Engineer: The target is a GOLD domain-containing protein from Gammaproteobacteria: MKTIKKVLPLVAGLVVFIPLSHAHYPILNCTVGNNEKAPHQVRCEASFSNRAKAPNVIMEVYSEDDEVISEGHTDNDSIYTFDRPEGVYFIIMDAGPGHVLEISDEEVVEI

The starting nanobody, numbered sequentially along its chain, is: EVQLVESGGGLVQPGGSLTLSCAASGSTSRIYSMAWYRQAPGKKRELVAGITKGGRTQYMDSVKGRFTISRDNAKNSVYLQMNSLRAEDTAVYYCAARNFRDLDIEYWGQGTLVTVSS

Analyst: Every structure and binding outcome here is computed rather than measured.

Engineer: How do Tyr32Ile, Gly54Glu and Leu103Tyr together change the nanobody's binding?

Analyst: They sharply erode predicted binding. In the starting binder, Tyr32 in CDR1 rests against target Tyr62 and Ile92 and hydrogen-bonds to Asp94. The backbone of Gly54 in CDR2 hydrogen-bonds to target Tyr62, and Leu103 in CDR3 meets target Val100. The mutant has no reliable pose, and no single replacement can be blamed. The start remains the working design.

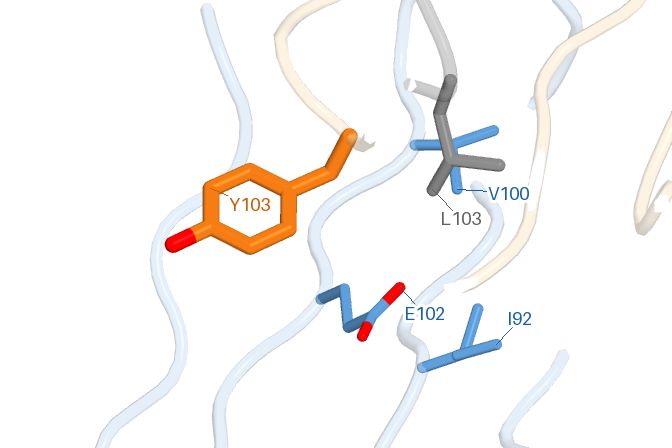
Leu103Tyr is shown with the old side chain in gray, the new one in orange, and target Ile92, Val100 and Glu102 in blue. Only one of the repeated predictions is pictured each time, with dashes for its possible hydrogen bonds; only those that persist from model to model count as bonds in the text.

Engineer: How does a mutant with Tyr32Phe, Thr52His and Lys53Arg compare with the working design in affinity?

Analyst: It is predicted to fall short, so it is set aside. In CDR2, Thr52 hydrogen-bonds to target Glu60, while Lys53 lies against target Tyr62 and Asp66 and bonds to the latter's backbone. Phenylalanine lacks tyrosine's hydroxyl, and histidine is bulkier than threonine. Either could matter, but the mutant's placement is too uncertain to tell.

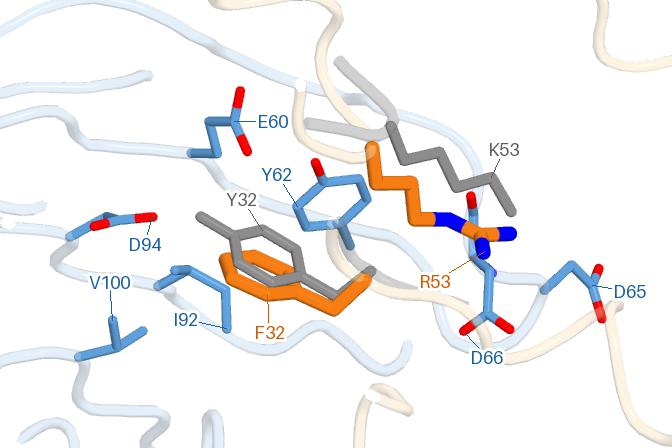
Tyr32Phe and Lys53Arg are laid onto the earlier design's pose near target Tyr62, Asp66, Ile92 and Asp94.

Engineer: Does Arg30Ser make this a weaker binder?

Analyst: No, a much stronger one in the predictions, and it becomes the working design. Arg30 in CDR1 forms a salt bridge with target Asp66, which serine only grazes, while binder Tyr32 gains packing against target Asp94. Perhaps the smaller side chain lets the loop settle better, outweighing the lost charge pair.

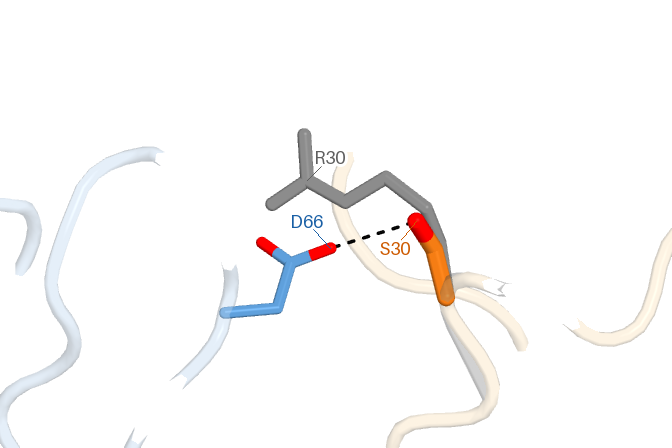
Arg30Ser is shown beside target Asp66, with the old binder laid onto the new pose.

Engineer: Evaluate Phe100Leu against the working design.

Analyst: It probably matches it in predicted binding, and the working design stays. Phe100 in CDR3 contacts target Tyr62, Asp66, Phe90 and Ile92. Leucine keeps all but Ile92, suggesting that an aromatic ring is unnecessary. Elsewhere, binder Gly54's backbone hydrogen bond switches from target Tyr62 to Glu60, and binder Arg56 gains a salt bridge with target Glu71.

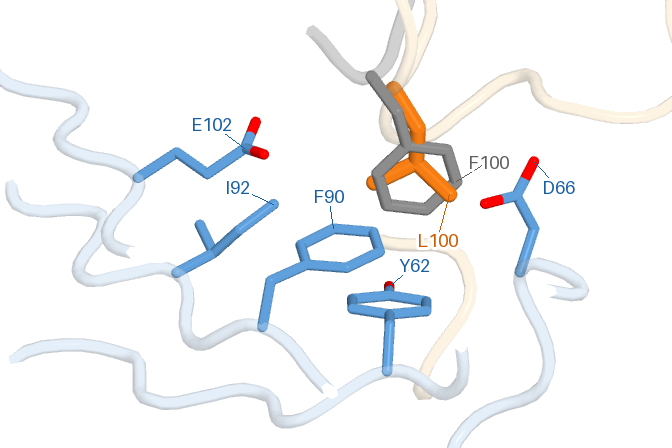
Phe100Leu is shown with target Tyr62, Asp66, Phe90 and Ile92.

Engineer: Does combining Lys53Tyr, Gly54Asn and Phe100Gln improve binding, or is it a liability?

Analyst: It is a serious predicted liability and is dropped. All three original residues engage target Tyr62, and the mutant has no dependable pose. Polar glutamine may suit the hydrophobic patch around target Phe90 and Ile92 poorly, but its effect cannot be separated from the CDR2 replacements.

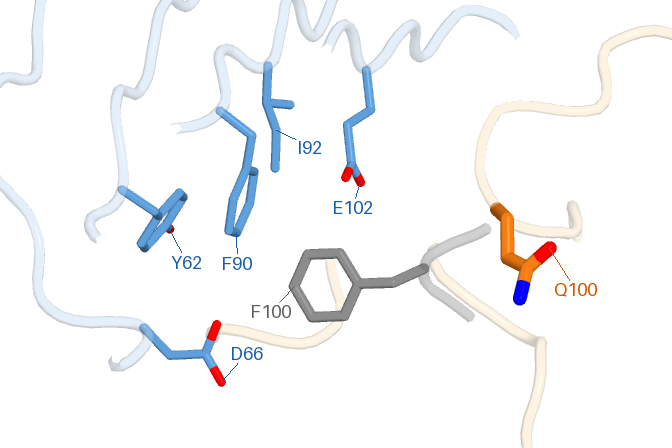
Phe100Gln is shown with target Tyr62, Asp66, Phe90 and Ile92.

Engineer: Ile105Tyr would impair recognition of the target. True?

Analyst: True, predicted recognition suffers badly, so the working design stays. Ile105 in CDR3 has no consistent target contact, and the mutant cannot be placed with confidence, so contacts do not explain the loss. A bulky ring might disturb the loop's shape.

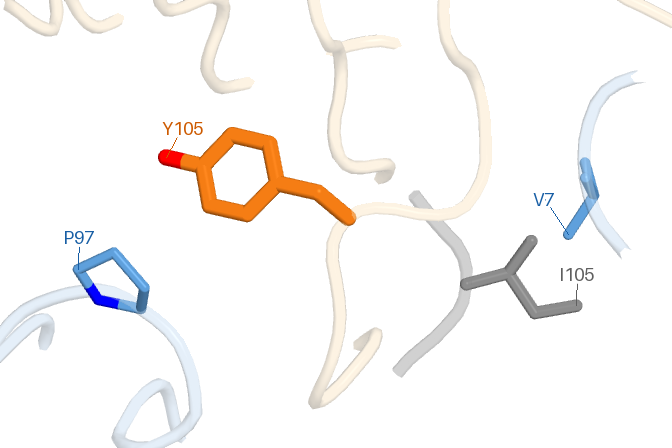
Ile105Tyr is laid onto the earlier design's pose, with target Val7 and Pro97.

Engineer: Briefly, how do Gly54Ala, Phe100Leu and Ile105Thr change binding?

Analyst: They boost predicted binding, and all three enter the working design. Ala54 trades glycine's backbone bond to target Tyr62 for packing against target Glu60, Val68 and Glu71. Leu100 again loses only target Ile92, and Thr105 makes no lasting contact. Binder Arg56 leaves target Glu60 and pairs with Glu71, while binder Arg101 gains contacts with target Phe90 and the Glu64 backbone. Alanine's methyl group plausibly fills a small gap, but no mutant isolates it.

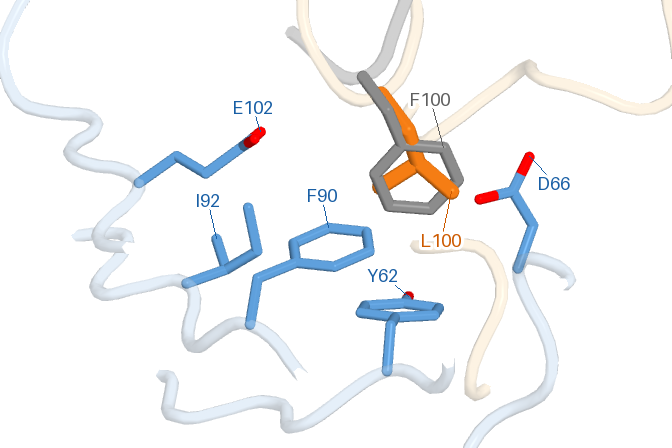
Phe100Leu is shown among target Tyr62, Asp66, Phe90, Ile92 and Glu102.

Engineer: How does the affinity of a Tyr32Asn, Arg56Ser and Arg101Gly mutant compare?

Analyst: It is predicted to fall far short of the working design, which stays. Asparagine removes the ring lying against target Tyr62, Ile92 and Asp94. The two lost arginines, at 56 in CDR2 and 101 in CDR3, take away salt bridges to target Glu71 and Asp66, respectively. No trustworthy pose emerges, and this mutant cannot show which loss matters.

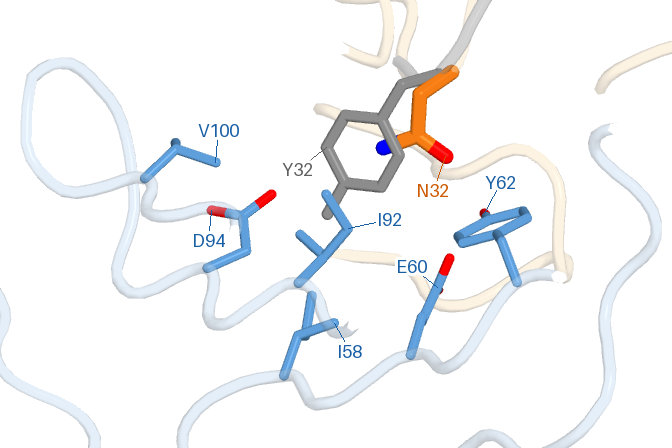
Tyr32Asn is laid onto the earlier design's pose near target Tyr62, Ile92 and Asp94.

Engineer: Do Gln58Leu, Arg101Lys and Leu103His weaken binding?

Analyst: Yes, modelled binding is much weaker, and none is kept. Gln58 in CDR2 rests on target Ile58, and Leu103 brushes target Ile92, Val100 and Glu102. Lysine retains Arg101's charge but lacks its flat guanidinium group, which may suit target Glu64, Asp66 and Phe90. With three replacements and an uncertain pose, that remains conjecture.

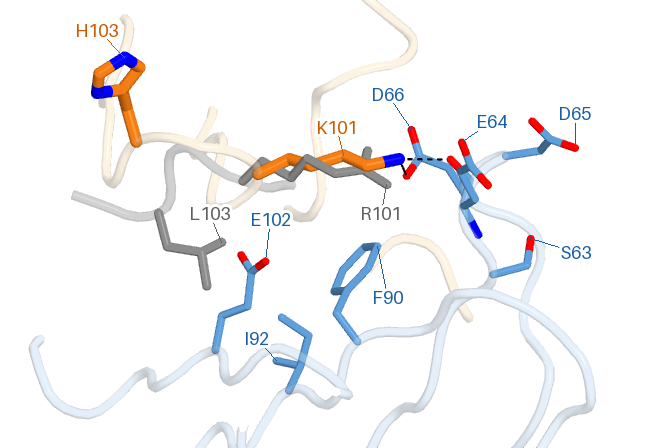
Arg101Lys and Leu103His are shown with target Glu64, Asp66, Phe90, Ile92 and Glu102.

Engineer: Evaluate Leu103Ala on its own.

Analyst: It probably underperforms the working design in predicted binding, so leucine stays. Leucine only skims target Ile92, Val100 and Glu102, but alanine makes no persistent contact at all. Even light hydrophobic cover seems useful here.

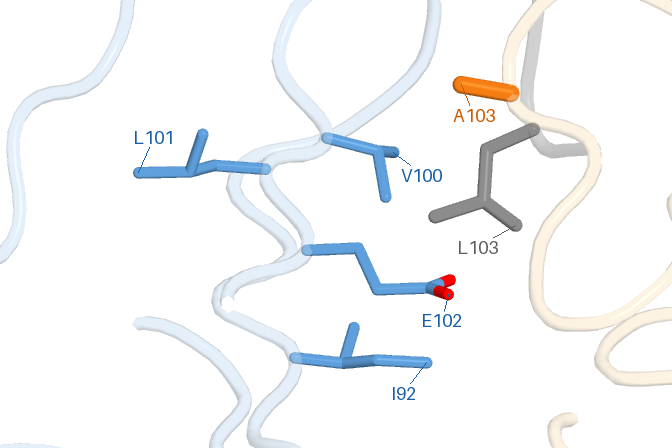
Leu103Ala is shown with target Ile92, Val100 and Glu102.

Engineer: Is Gln58Tyr an improvement or a liability?

Analyst: Neither; it is predicted to be neutral, and glutamine stays. Both side chains lie against target Ile58, so the larger ring finds no new partner.

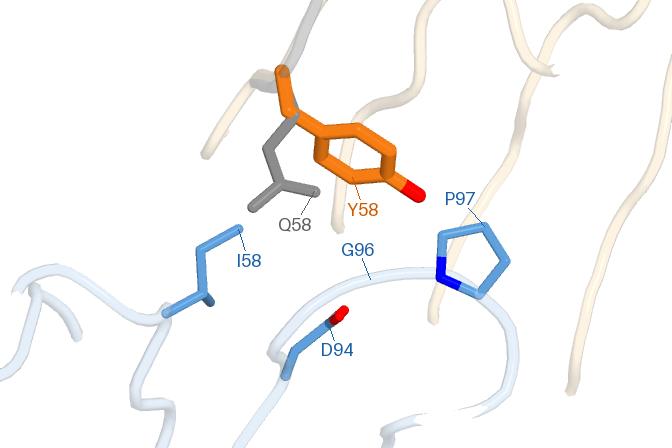
Gln58Tyr is shown with target Ile58, Asp94 and Pro97.

Engineer: Arg56Ser alone would impair recognition. True?

Analyst: Not true; predicted recognition improves, and this becomes the working design. Arginine contacts target Ile58 and Gly72 and forms a salt bridge with Glu71. Serine keeps the Ile58 contact and hydrogen-bonds to target Glu60, while binder Ser30 gains a hydrogen bond to target Asp66. A short hydroxyl side chain may cost less to hold in place than a long, flexible arginine.

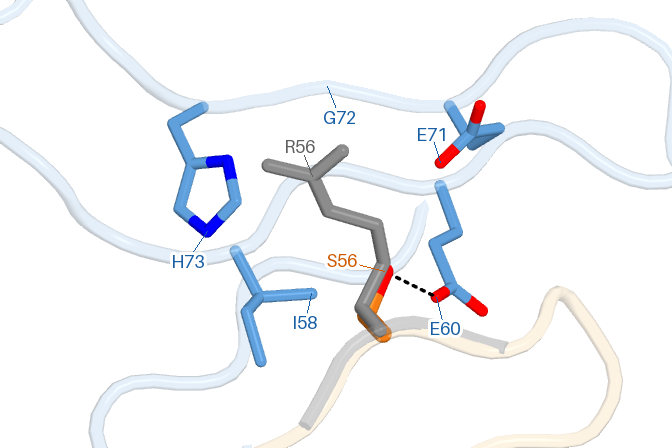
Arg56Ser is shown with target Ile58, Glu60, Glu71 and Gly72.

Engineer: What does Tyr32Arg do to binding?

Analyst: It severely erodes predicted binding, so tyrosine stays. Arginine still lies against target Tyr62, Ile92 and Asp94, and forms salt bridges with Glu60 and Asp94. Binder Leu103 also closes on target Val100. However, binder Ser30 and Arg101 lose their hydrogen bonds to target Asp66 and Glu102, and binder Lys53 leaves target Tyr62. The new charge pairs apparently come at the expense of the surrounding fit.

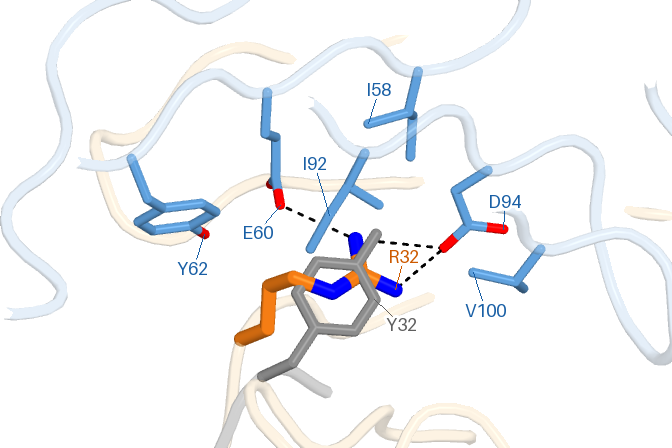
Tyr32Arg is shown with target Glu60, Tyr62, Ile92 and Asp94.

Engineer: How does Thr52Tyr compare with the working design in affinity?

Analyst: It falls far short in the predictions and is discarded. Threonine nestles against target Glu60 and hydrogen-bonds to it, whereas tyrosine reaches target Asp94 instead. Binder Tyr32 loses its packing there, and binder Ser56 loses target Ile58 and Glu60. The ring seems too large to fit without displacing its neighbors.

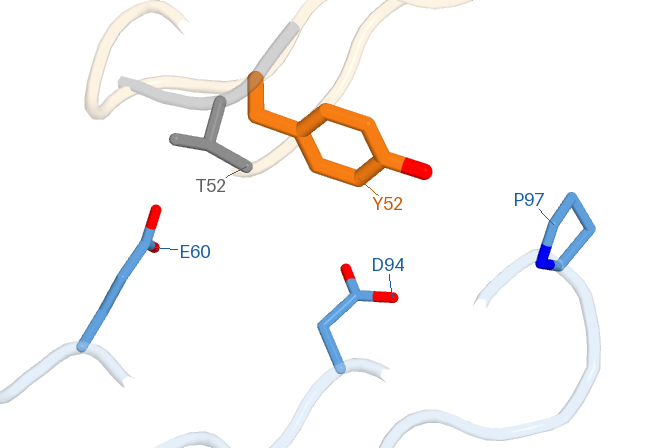
Thr52Tyr is shown with target Glu60, Asp94 and Pro97.

Engineer: Does Ala54Pro make a weaker binder?

Analyst: Yes, it is predicted to be far weaker, so alanine stays. Proline keeps target Glu60 but exchanges Val68 and Glu71 for Ile58, and the pose shifts. Binder Tyr32 and Arg101 gain contacts, yet binder Thr52 loses target Glu60 and binder Lys53 loses target Tyr62. Proline's constrained backbone probably distorts CDR2.

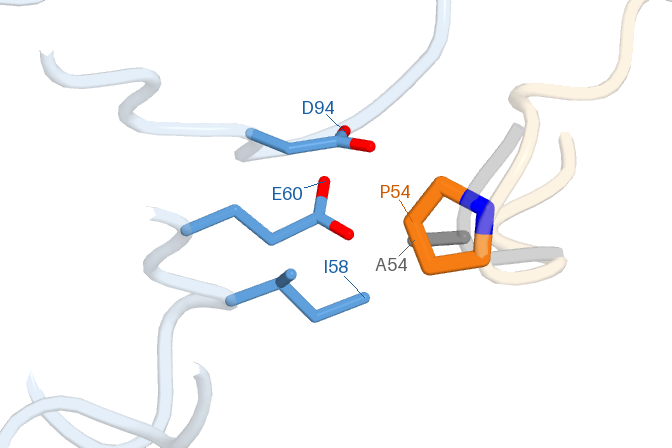
Ala54Pro is shown with target Ile58, Glu60 and Asp94, with the old binder laid onto the new pose.

Engineer: Evaluate Lys53Arg, Ser56Arg and Asn99Leu together.

Analyst: The mutant is expected to underperform the working design and is not adopted. Arg53 keeps lysine's contacts and adds packing against target Asp66. Arg56 trades the bond to target Glu60 for contacts with Glu71, Gly72 and His73. Position 99 in CDR3 has no stable contact either way. Binder Ser30 loses its bond to target Asp66, and binder Gln58 leaves target Ile58. The result fits the earlier preference for Ser56, though the other replacements may contribute.

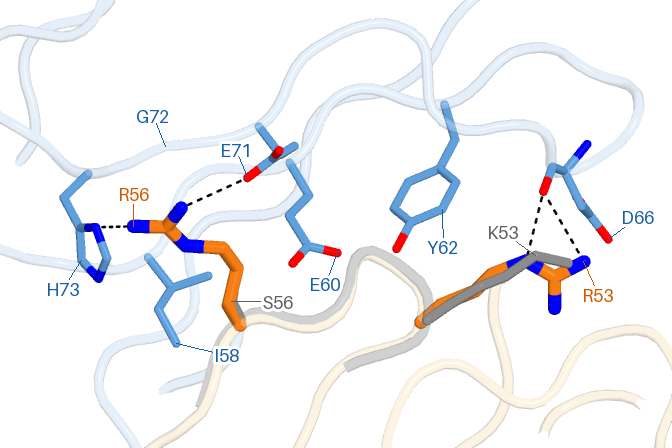
Ser56Arg and Lys53Arg are shown with target Glu60, Tyr62, Asp66, Glu71 and His73.

Engineer: Does Leu103Val improve binding, or is it a liability?

Analyst: Neither; predicted binding is about the same, and leucine stays. Valine sits against target Val100, replacing leucine's light touches on Ile92, Val100 and Glu102. Given alanine's result, a branched hydrophobic side chain seems sufficient where a methyl group is not.

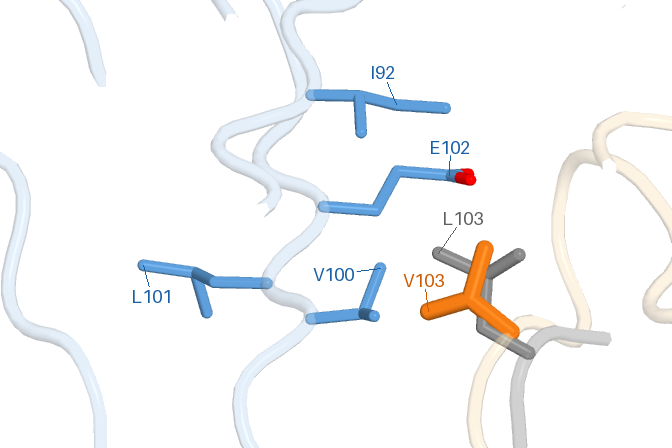
Leu103Val is shown with target Ile92, Val100 and Glu102.

Engineer: Which design ranks best overall?

Analyst: The one carrying Arg30Ser, Gly54Ala, Arg56Ser, Phe100Leu and Ile105Thr. Its interface is confidently modelled, and its predicted binding is far better than the start's. Its sequence is: EVQLVESGGGLVQPGGSLTLSCAASGSTSSIYSMAWYRQAPGKKRELVAGITKAGSTQYMDSVKGRFTISRDNAKNSVYLQMNSLRAEDTAVYYCAARNLRDLDTEYWGQGTLVTVSS

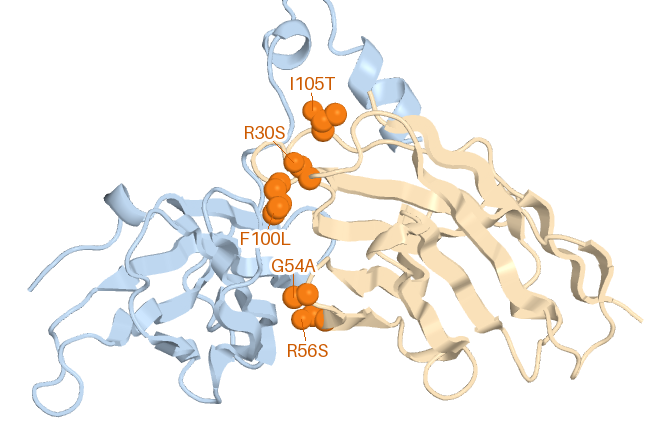
The whole final complex is shown with the target in pale blue, the binder in pale orange, and side chains that differ from the start as orange spheres.

Engineer: What does this target want from a binder?

Analyst: The predictions favor covering the target's strand residues Tyr62, Phe90 and Ile92 while hydrogen-bonding to the acidic residues nearby. Binder Tyr32 does both. Position 100 accepts leucine or phenylalanine, and 103 accepts leucine or valine. Binder Lys53 and Arg101 engage target Asp66, and framework Leu47 rests on target Pro97, though no mutant isolates their contributions.

They also favor small binder residues: serine at 30 facing target Asp66, Thr52 and Ser56 facing target Glu60, and possibly alanine at 54. They disfavor arginine at 30, 32 and 56 despite its salt bridges, along with tyrosine at 52 or 105, proline at 54 and alanine at 103. On this acidic surface, a close fit appears to count for more than added positive charge.